Nanobody designs against the flagellar export chaperone FliS

The starting design is a 117-residue nanobody that sits against helices of FliS, a flagellar export chaperone from a Planctomycetota bacterium. All structures and binding outcomes here are computed predictions, with nothing measured in an assay.

Target sequence: MNPKNAAAAYKQDTFENAPPLKIVRMLYAGAIRFLDRAVGCDAADTSSRFAYWVGRADAIVCELRIALKEPTGGDEALKQNLDELYRFVEERLCTAMTEHSEEPVAEARSVLATLLEAWDQLQVNQVSTQP

Starting design: QVQLQESGGGLVQAGGSLRLSCKASGITLSKYLMTWYRQAPGKERELVALILRDRVTLTVDSVKGRFTISRDNVQNTVYLEMNNLKPEDTAVYYCNAKHLSSGINYWGQGTQVTVSS

This is the structural model for those sequences.
């Protein structure tokens, strides 16, 4: 399975009947689950599936970052900050794969878990209703 | 050994301002994701704002444009500037530090903010 296509396939196969507002939360949860599987592997053992699971999570984060570029009329400052958070996550996952190390995976997971918790409260794709 | 001490809460009239402080000891802030939460009576605790590193910040929609999170690495302190306060902002505000590499959360004791009409 090509890890770079995994996010698109995961999204279609898992979320076909899900309400649209729920999809991003499911992507965060999926990325976190893949990172948890990666931590279950021996990162130092290059024959393990560590890099495979990190790659699957990385593909989801890439989709999330690309989705920020959709012309939805949302809060552009918020989208810029999310882009920087996603880039932090992507950099840590790249480091995890190149250095065969679990610590950057845990750092990425910490950020994703917090974003999952807060997602509905951020209202990324809605026009502000405040006066 | 890790301790978070909130201060700056109190009673304020609607439309007023407060600045909450969270002084950290036993940690270096740069290794943590710093977050403000609040809990109103009868409600679940909710995230309000977060800061990663020196400058990447997010705030939730209900406080956007009114609250600003920031930090001072010299003072080892995180701030929440709250402007144009509304009665619905009444809650206990908690500082949280999540250690990035372990995911372990540390919580302060909370500071009460009461906004009267």
């Amino acid at each position: 399975m090509n890890p770079k296509n995994a996010a698109a396939a995961y999204k279609q196969d898992t979320f076909e009947n899900a309400p649209p507002l729920k999809i991003v939360r499911m992507l965060y949860a999926g990325a976190i689950r893949f990172l948890d599987r990666a931590v279950g592997c021996d990162a130092a053992d290059t024959s393990s599936r560590f890099a495979y699971w990190v790659g699957r999570a990385d593909a989801i984060v890439c989709e999330l970052r690309i989705a920020l570029k959709e012309p939805t009329g949302g809060d552009e400052a918020l989208k810029q900050n999310l882009d920087e958070l996603y880039r932090f996550v992507e950099e840590r996952l790249c480091t995890a794969m190149t250095e065969h190390s679990e610590e950057p995976v845990a750092e990425a997971r910490s950020v994703l878990a917090t974003l999952l918790e807060a997602w509905d409260q951020l209202q990324v794709n809605q026009v502000s209703t405040q006066p | 050994q890790v301790q978070l001490q909130e201060s700056g809460g109190g009673l304020v009239q609607a439309g007023g301002s407060l600045r909450l402080s969270c002084k950290a000891s036993g940690i270096t802030l740069s290794k943590y994701l710093m977050t403000w939460y609040r809990q109103a009576p009868g409600k679940e605790r909710e995230l309000v704002a977060l800061i990663l590193r020196d400058r990447v910040t997010l705030t939730v929609d209900s406080v956007k444009g009114r609250f600003t999170i920031s930090r001072d690495n010299v003072q080892n302190t995180v701030y929440l500037e709250m402007n144009n306060l509304k009665p619905e902002d009444t809650a206990v505000y908690y500082c949280n530090a999540k250690h990035l590499s372990s995911g372990i959360n540390y919580w302060g004791q909370g500071t009460q903010v009461t906004v009267s009409s």

Numbering runs sequentially along each chain, not by an antibody scheme. In the binder's CDR2, Leu52 and Leu58 cover a hydrophobic target surface including Leu78, Leu82, Leu85 and Phe88. CDR1 meets target Thr114, CDR3 reaches Glu103, Glu107 and Ser110, and the framework adds polar contacts. Each design is made from, and compared with, the template, meaning the best design so far.

The first design pairs T59L, at a threonine grazing target Leu122, with K98N, at a lysine resting on target Ser110. If we introduce both, predicted binding is looser. No reliable pose emerges to explain why, and the template stays.

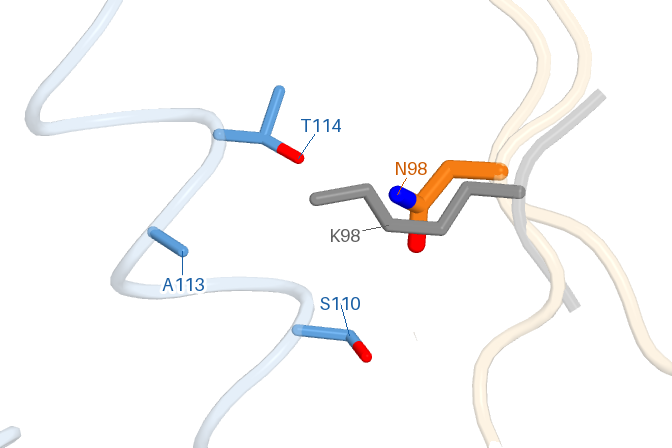
K98N beside target Ser110, Ala113 and Thr114, with the old side chain gray, the new one orange and target residues blue. Here and below, any dashes link polar atoms that lie close in one sampled model; only those that persist from model to model count as bonds in the text.

L50F and L58F enlarge two leucines, the first brushing target Thr114, the second touching Leu78, Asn81, Leu82, Leu85 and Leu122. If they are made, binding is likely to be far better, and this becomes the template. Phe50 covers target Leu85, Thr114 and Leu115, while Phe58 trades Asn81 and Leu122 for Leu115 and Ala118. Together the rings probably fill the hydrophobic space between helices more completely, outweighing a lost backbone hydrogen bond to target Gln121.

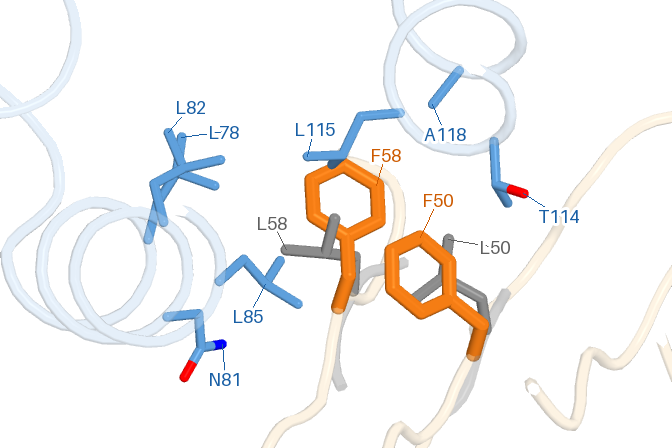
L50F and L58F among target Leu78, Leu82, Leu85, Thr114 and Leu115.

T57S trims a threonine whose backbone hydrogen-bonds to target Asn81, and K98N again replaces the lysine on target Ser110. The pair seems to hurt predicted binding badly, leaving no dependable pose. K98N is common to both setbacks, but has not been isolated.

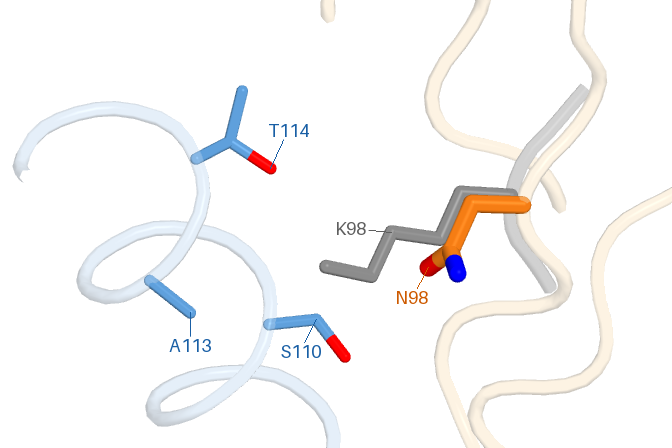
K98N near target Ser110, Ala113 and Thr114.

V56A shortens a valine on target Glu84 and Leu85, while T57V swaps hydroxyl for methyl beside target Asn81. The modelled binder now binds far more readily, and both replacements carry forward. Ala56 keeps target Leu85, while Val57 loses the backbone hydrogen bond and only skims Asn81 and Leu85. These sparser contacts do not explain the gain.

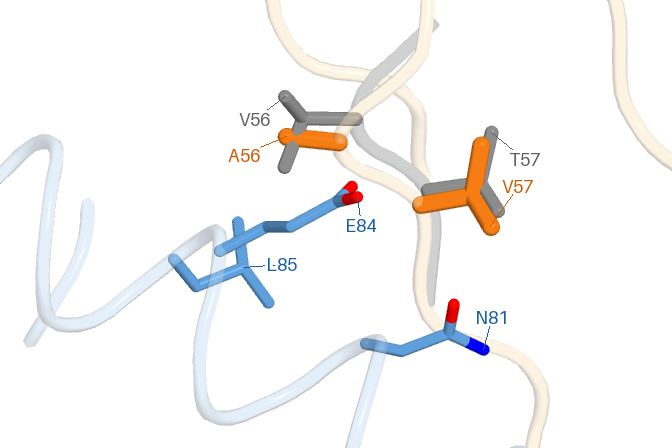
V56A and T57V with target Asn81, Glu84 and Leu85.

L33I reshapes the leucine on target Thr114, and F50Y adds a hydroxyl to the ring against target Leu85, Thr114 and Leu115. With both introduced, we see much looser computed binding and no trustworthy pose. Burying a hydroxyl among leucines may be costly.

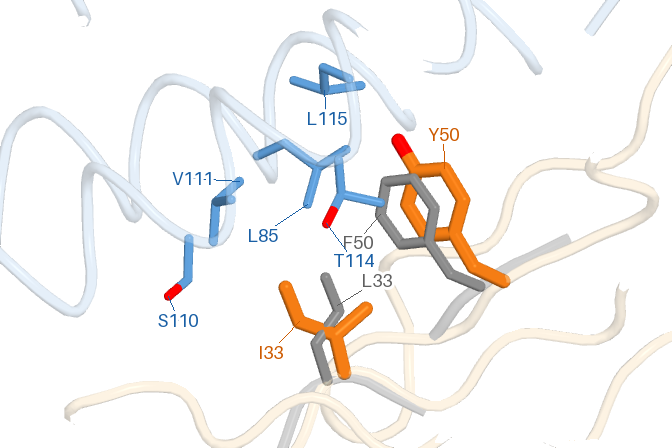
F50Y and L33I with target Leu85, Val111, Thr114 and Leu115.

L33I returns with L52I and S101A. Binder Leu33 touches target Thr114, Leu52 touches target Leu85, Phe88 and Val111, and Ser101 touches target Glu103. Binding is likely to be better, and all three enter the template. Ile33 adds target Ser110 and Val111, the other two keep their partners, and binder Arg53 gains a salt bridge to target Glu91. Isoleucine's branching may fit these helices more snugly. The result also casts suspicion on F50Y in the previous design.

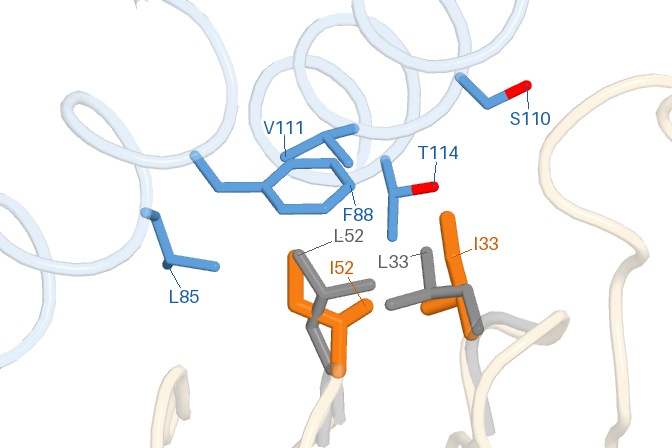
L52I and L33I with target Leu85, Phe88, Ser110, Val111 and Thr114.

I52A cuts back the isoleucine on target Leu85, Phe88 and Val111, while A101Y enlarges the alanine on target Glu103. This appears to hurt modelled binding severely. Ala52 merely grazes target Val111, and Tyr101 adds target Ala106. Extra contact at the edge probably cannot repay lost central packing.

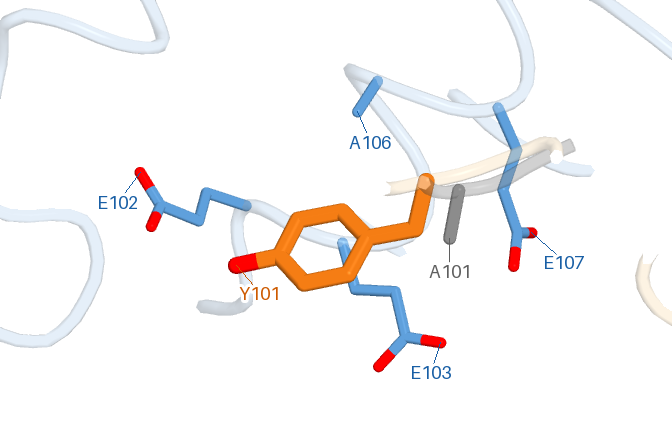
A101Y with target Glu102, Glu103, Ala106 and Glu107.

F50V removes the ring on target Leu85, Thr114 and Leu115, and A56Q lengthens the alanine on target Glu84 and Leu85. The binder is now predicted to bind far less readily. Val50 hardly reaches target Thr114, and the Gln56 backbone hydrogen-bonds to target Asn81. The pose shifts, perhaps because valine leaves the ring's space empty.

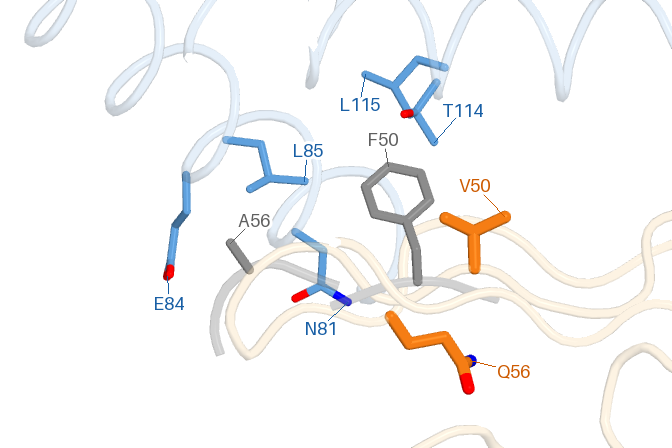
F50V and A56Q with target Asn81, Glu84, Leu85, Thr114 and Leu115.

I33L and F50L restore leucines where Ile33 meets target Ser110, Val111 and Thr114, and Phe50 meets target Leu85, Thr114 and Leu115. If we introduce them, we expect much looser binding. Leu33 loses target Ser110 and Leu50 loses target Leu115, suggesting that shape and reach matter beyond hydrophobicity.

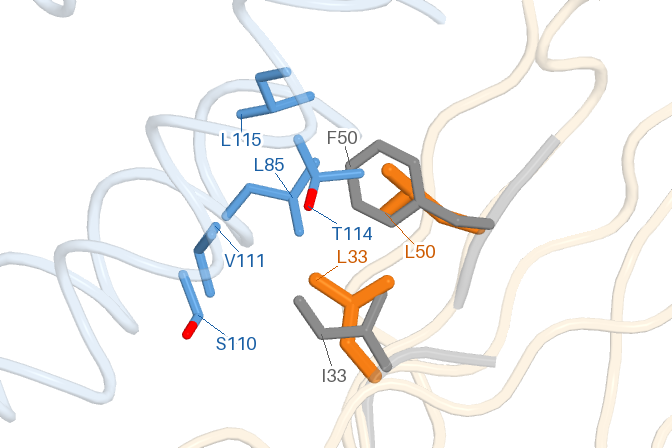
I33L and F50L with target Leu85, Ser110, Thr114 and Leu115.

I52L alters the branching against target Leu85, Phe88 and Val111, and A56L adds bulk by target Glu84 and Leu85. Binding is likely to be comparable, so the template stays. Leu52 retains only target Phe88, while Leu56 touches target Glu84 and Phe88, possibly compensating.

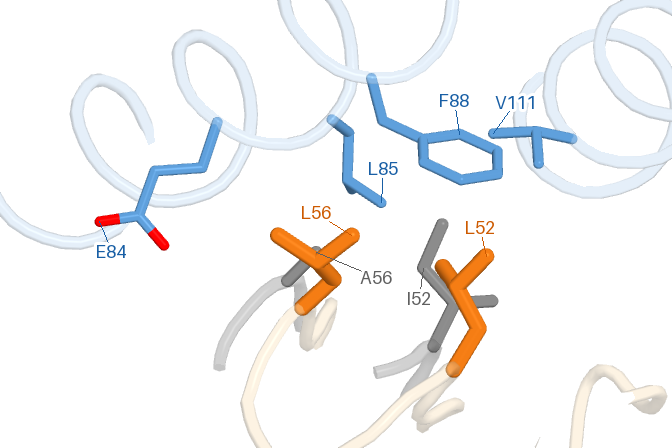
I52L and A56L with target Glu84, Leu85, Phe88 and Val111.

Next come I52Y, V57A and L100P. Ile52 occupies its hydrophobic patch, Val57 touches target Asn81, and Leu100 lies on target Phe88 and Glu107 with a backbone hydrogen bond to Ser110. The set seems to hurt predicted binding greatly. Tyr52 loses target Leu85, Ala57 scarcely meets target Asn81, and Pro100 keeps only the hydrogen bond. Thinner packing is the probable cause.

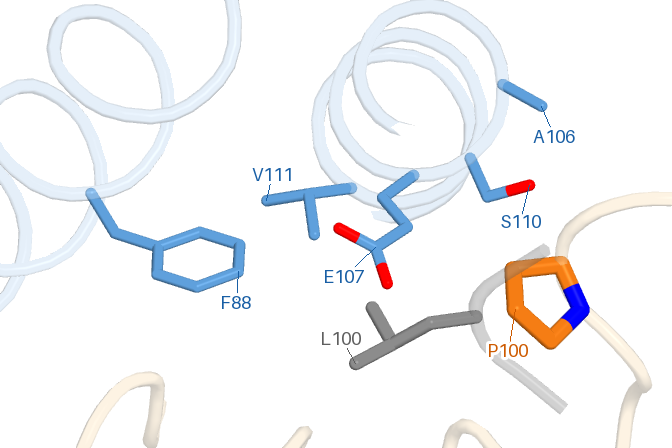
L100P with target Phe88, Glu107 and Ser110.

I52L and A56V, both at residues touching target Leu85, accompany F58L, which removes the ring among target Leu78, Leu82, Leu115, Ala118 and Trp119. The modelled binder now binds much less readily. Val56 keeps its partners, but Leu52 holds only target Phe88 and Leu58 only target Leu78. The vacated pocket plausibly contributes.

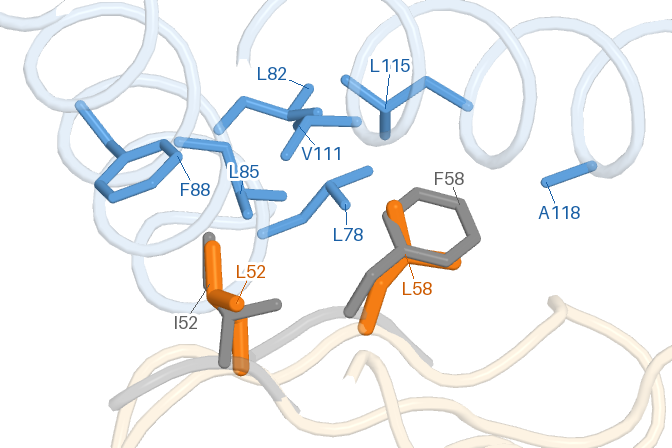
F58L and I52L with target Leu78, Leu82, Phe88, Leu115 and Ala118.

I33T makes the residue on target Ser110, Val111 and Thr114 more polar, V57I enlarges the one on Asn81, and L100I reshapes the one on Phe88 and Glu107. With these introduced, computed binding is far looser. In a shifted pose, Thr33 just brushes target Thr114, Ile57 moves to target Leu78, and Ile100 keeps only target Glu107. Lost hydrophobic packing may be responsible.

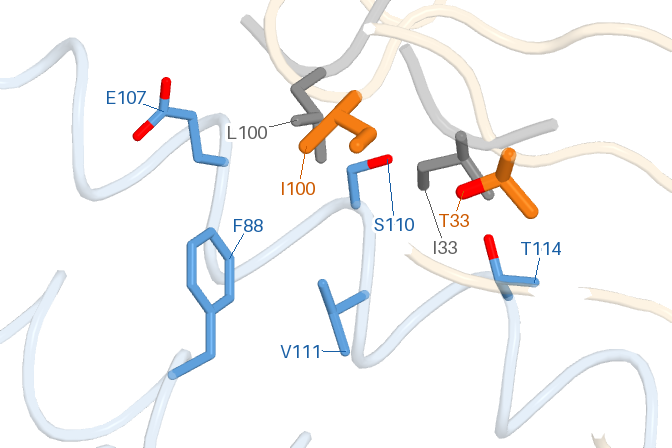
L100I and I33T with target Phe88, Glu107, Ser110, Val111 and Thr114.

F58V shrinks the residue in the pocket by target Leu82 and Trp119, and L100K replaces the leucine on target Phe88 and Glu107. If both are made, binding is likely to be far poorer. No credible pose results, so an underfilled pocket is only a guess.

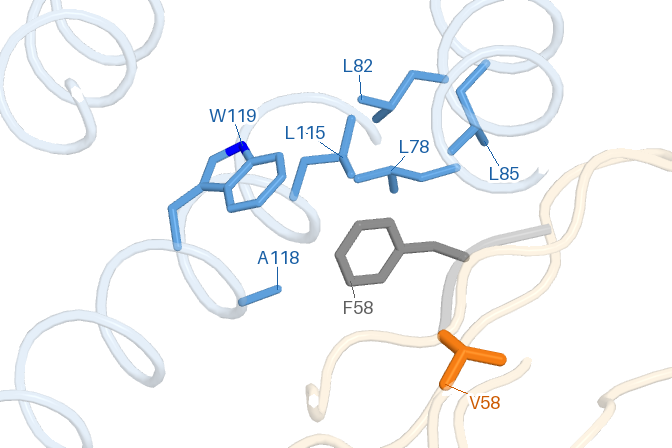
F58V laid onto the template's pose, with target Leu78, Leu82, Leu115 and Trp119.

I52K, R53I and L100F change three residues touching target Phe88, including the arginine paired with target Glu91. They appear to hurt predicted binding sharply, and no pose is convincing. Burying a charge while removing a salt bridge could account for this.

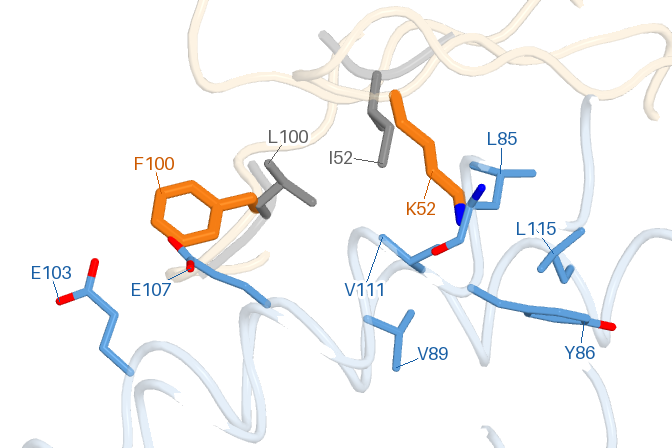
I52K and L100F laid onto the template's pose, with target Leu85, Glu107, Val111 and Leu115.

I52Y and A56S add hydroxyls at positions touching target Leu85, and R55G removes a salt bridge to target Glu84. The binder is now expected to bind far less readily. It takes a different pose, with Tyr52 on target Leu27, Ile60 and Glu63, Ser56 on target Phe34 and Arg56, and Gly55 without a lasting partner. The original site presumably no longer fits.

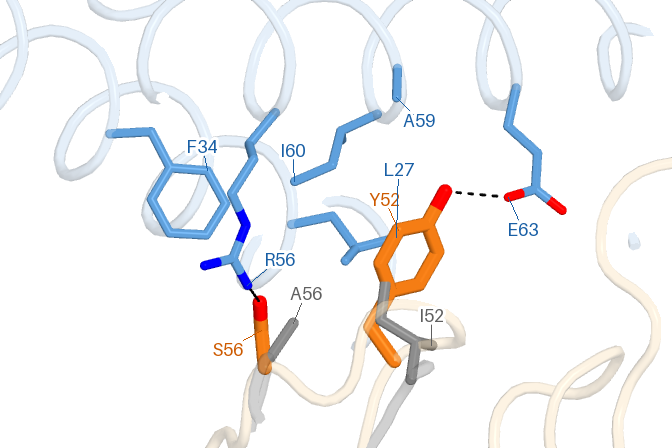
I52Y and A56S with target Leu27, Phe34, Arg56, Ile60 and Glu63, the old binder laid onto the new pose.

I52S replaces the isoleucine on target Leu85, Phe88 and Val111, and R53L replaces the arginine by target Phe88, Glu91 and Arg92. If we introduce these, modelled binding is much looser. Ser52 only skims target Leu85, and Leu53 keeps target Phe88 without the salt bridge. These losses apparently outweigh any relief of repulsion from target Arg92.

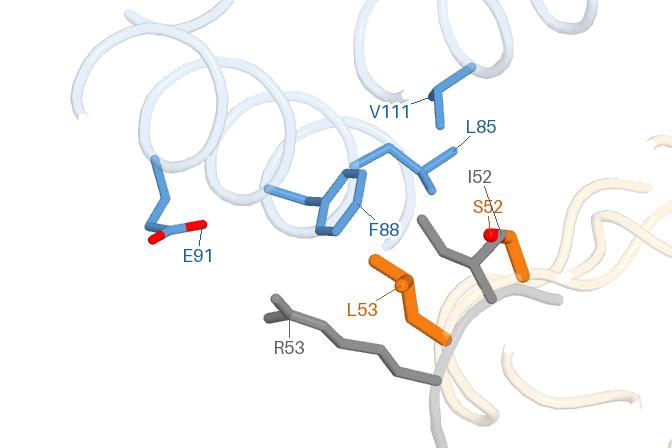
R53L and I52S with target Leu85, Phe88, Glu91 and Val111.

I52L restores leucine over target Leu85, Phe88 and Val111, and V57T restores threonine beside target Asn81. Binding is likely to be far poorer, with no reliable contacts to explain it. Since I52L is tolerated alongside A56L, either V57T is costly or binder Leu56 compensates in that design.

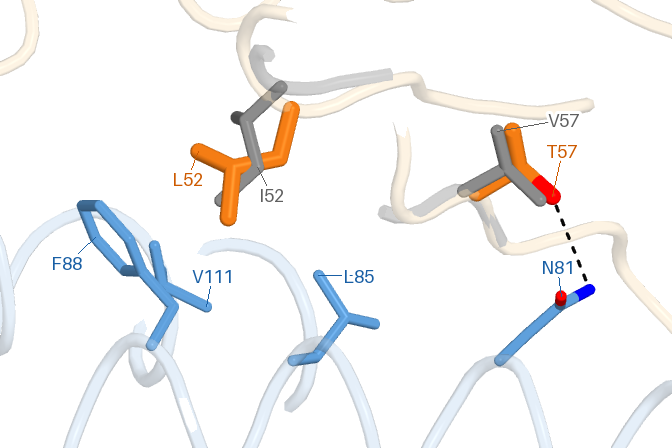
I52L and V57T with target Asn81, Leu85, Phe88 and Val111.

The best design overall carries L33I, L50F, L52I, V56A, T57V, L58F and S101A. It is predicted to bind far better than the start, with a confidently modelled interface.

Final design: QVQLQESGGGLVQAGGSLRLSCKASGITLSKYIMTWYRQAPGKERELVAFIIRDRAVFTVDSVKGRFTISRDNVQNTVYLEMNNLKPEDTAVYYCNAKHLASGINYWGQGTQVTVSS

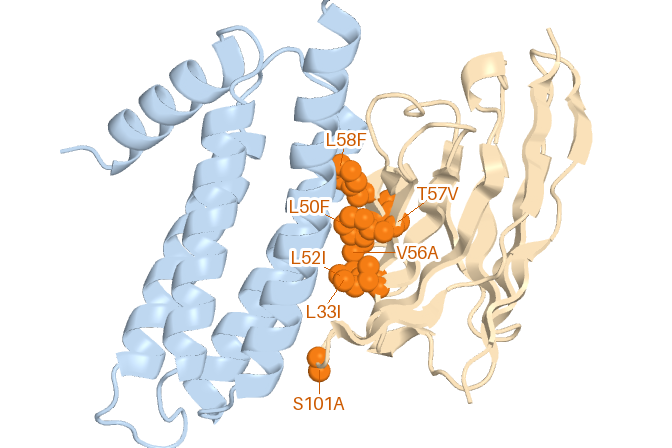
The final complex, with the target pale blue, the binder pale orange and side chains that differ from the start as orange spheres.

Against FliS, the predictions favor a closely fitted hydrophobic core, though every replacement was judged in combination. Binder Phe50 and Phe58 cover the surface around target Leu115, Ile52 spans target Leu85, Phe88 and Val111, and Ile33 lies over target Ser110, Val111 and Thr114. Around them, the favored binder has nonpolar Ala56, Val57, Leu100 and Ala101, with some room for leucine at 56. At the rim, binder Arg53, Arg55 and Lys64 pair with target Glu91, Glu84 and Asp75 respectively, and binder Tyr37 hydrogen-bonds to target Glu117.

The predictions disfavor binders with smaller side chains at 50 or 58, tyrosine at 50, or a small, polar or charged residue at 52. Designs that replace Arg53, Val57, Lys98 or Leu100 also fare worse, although their other replacements may share the blame.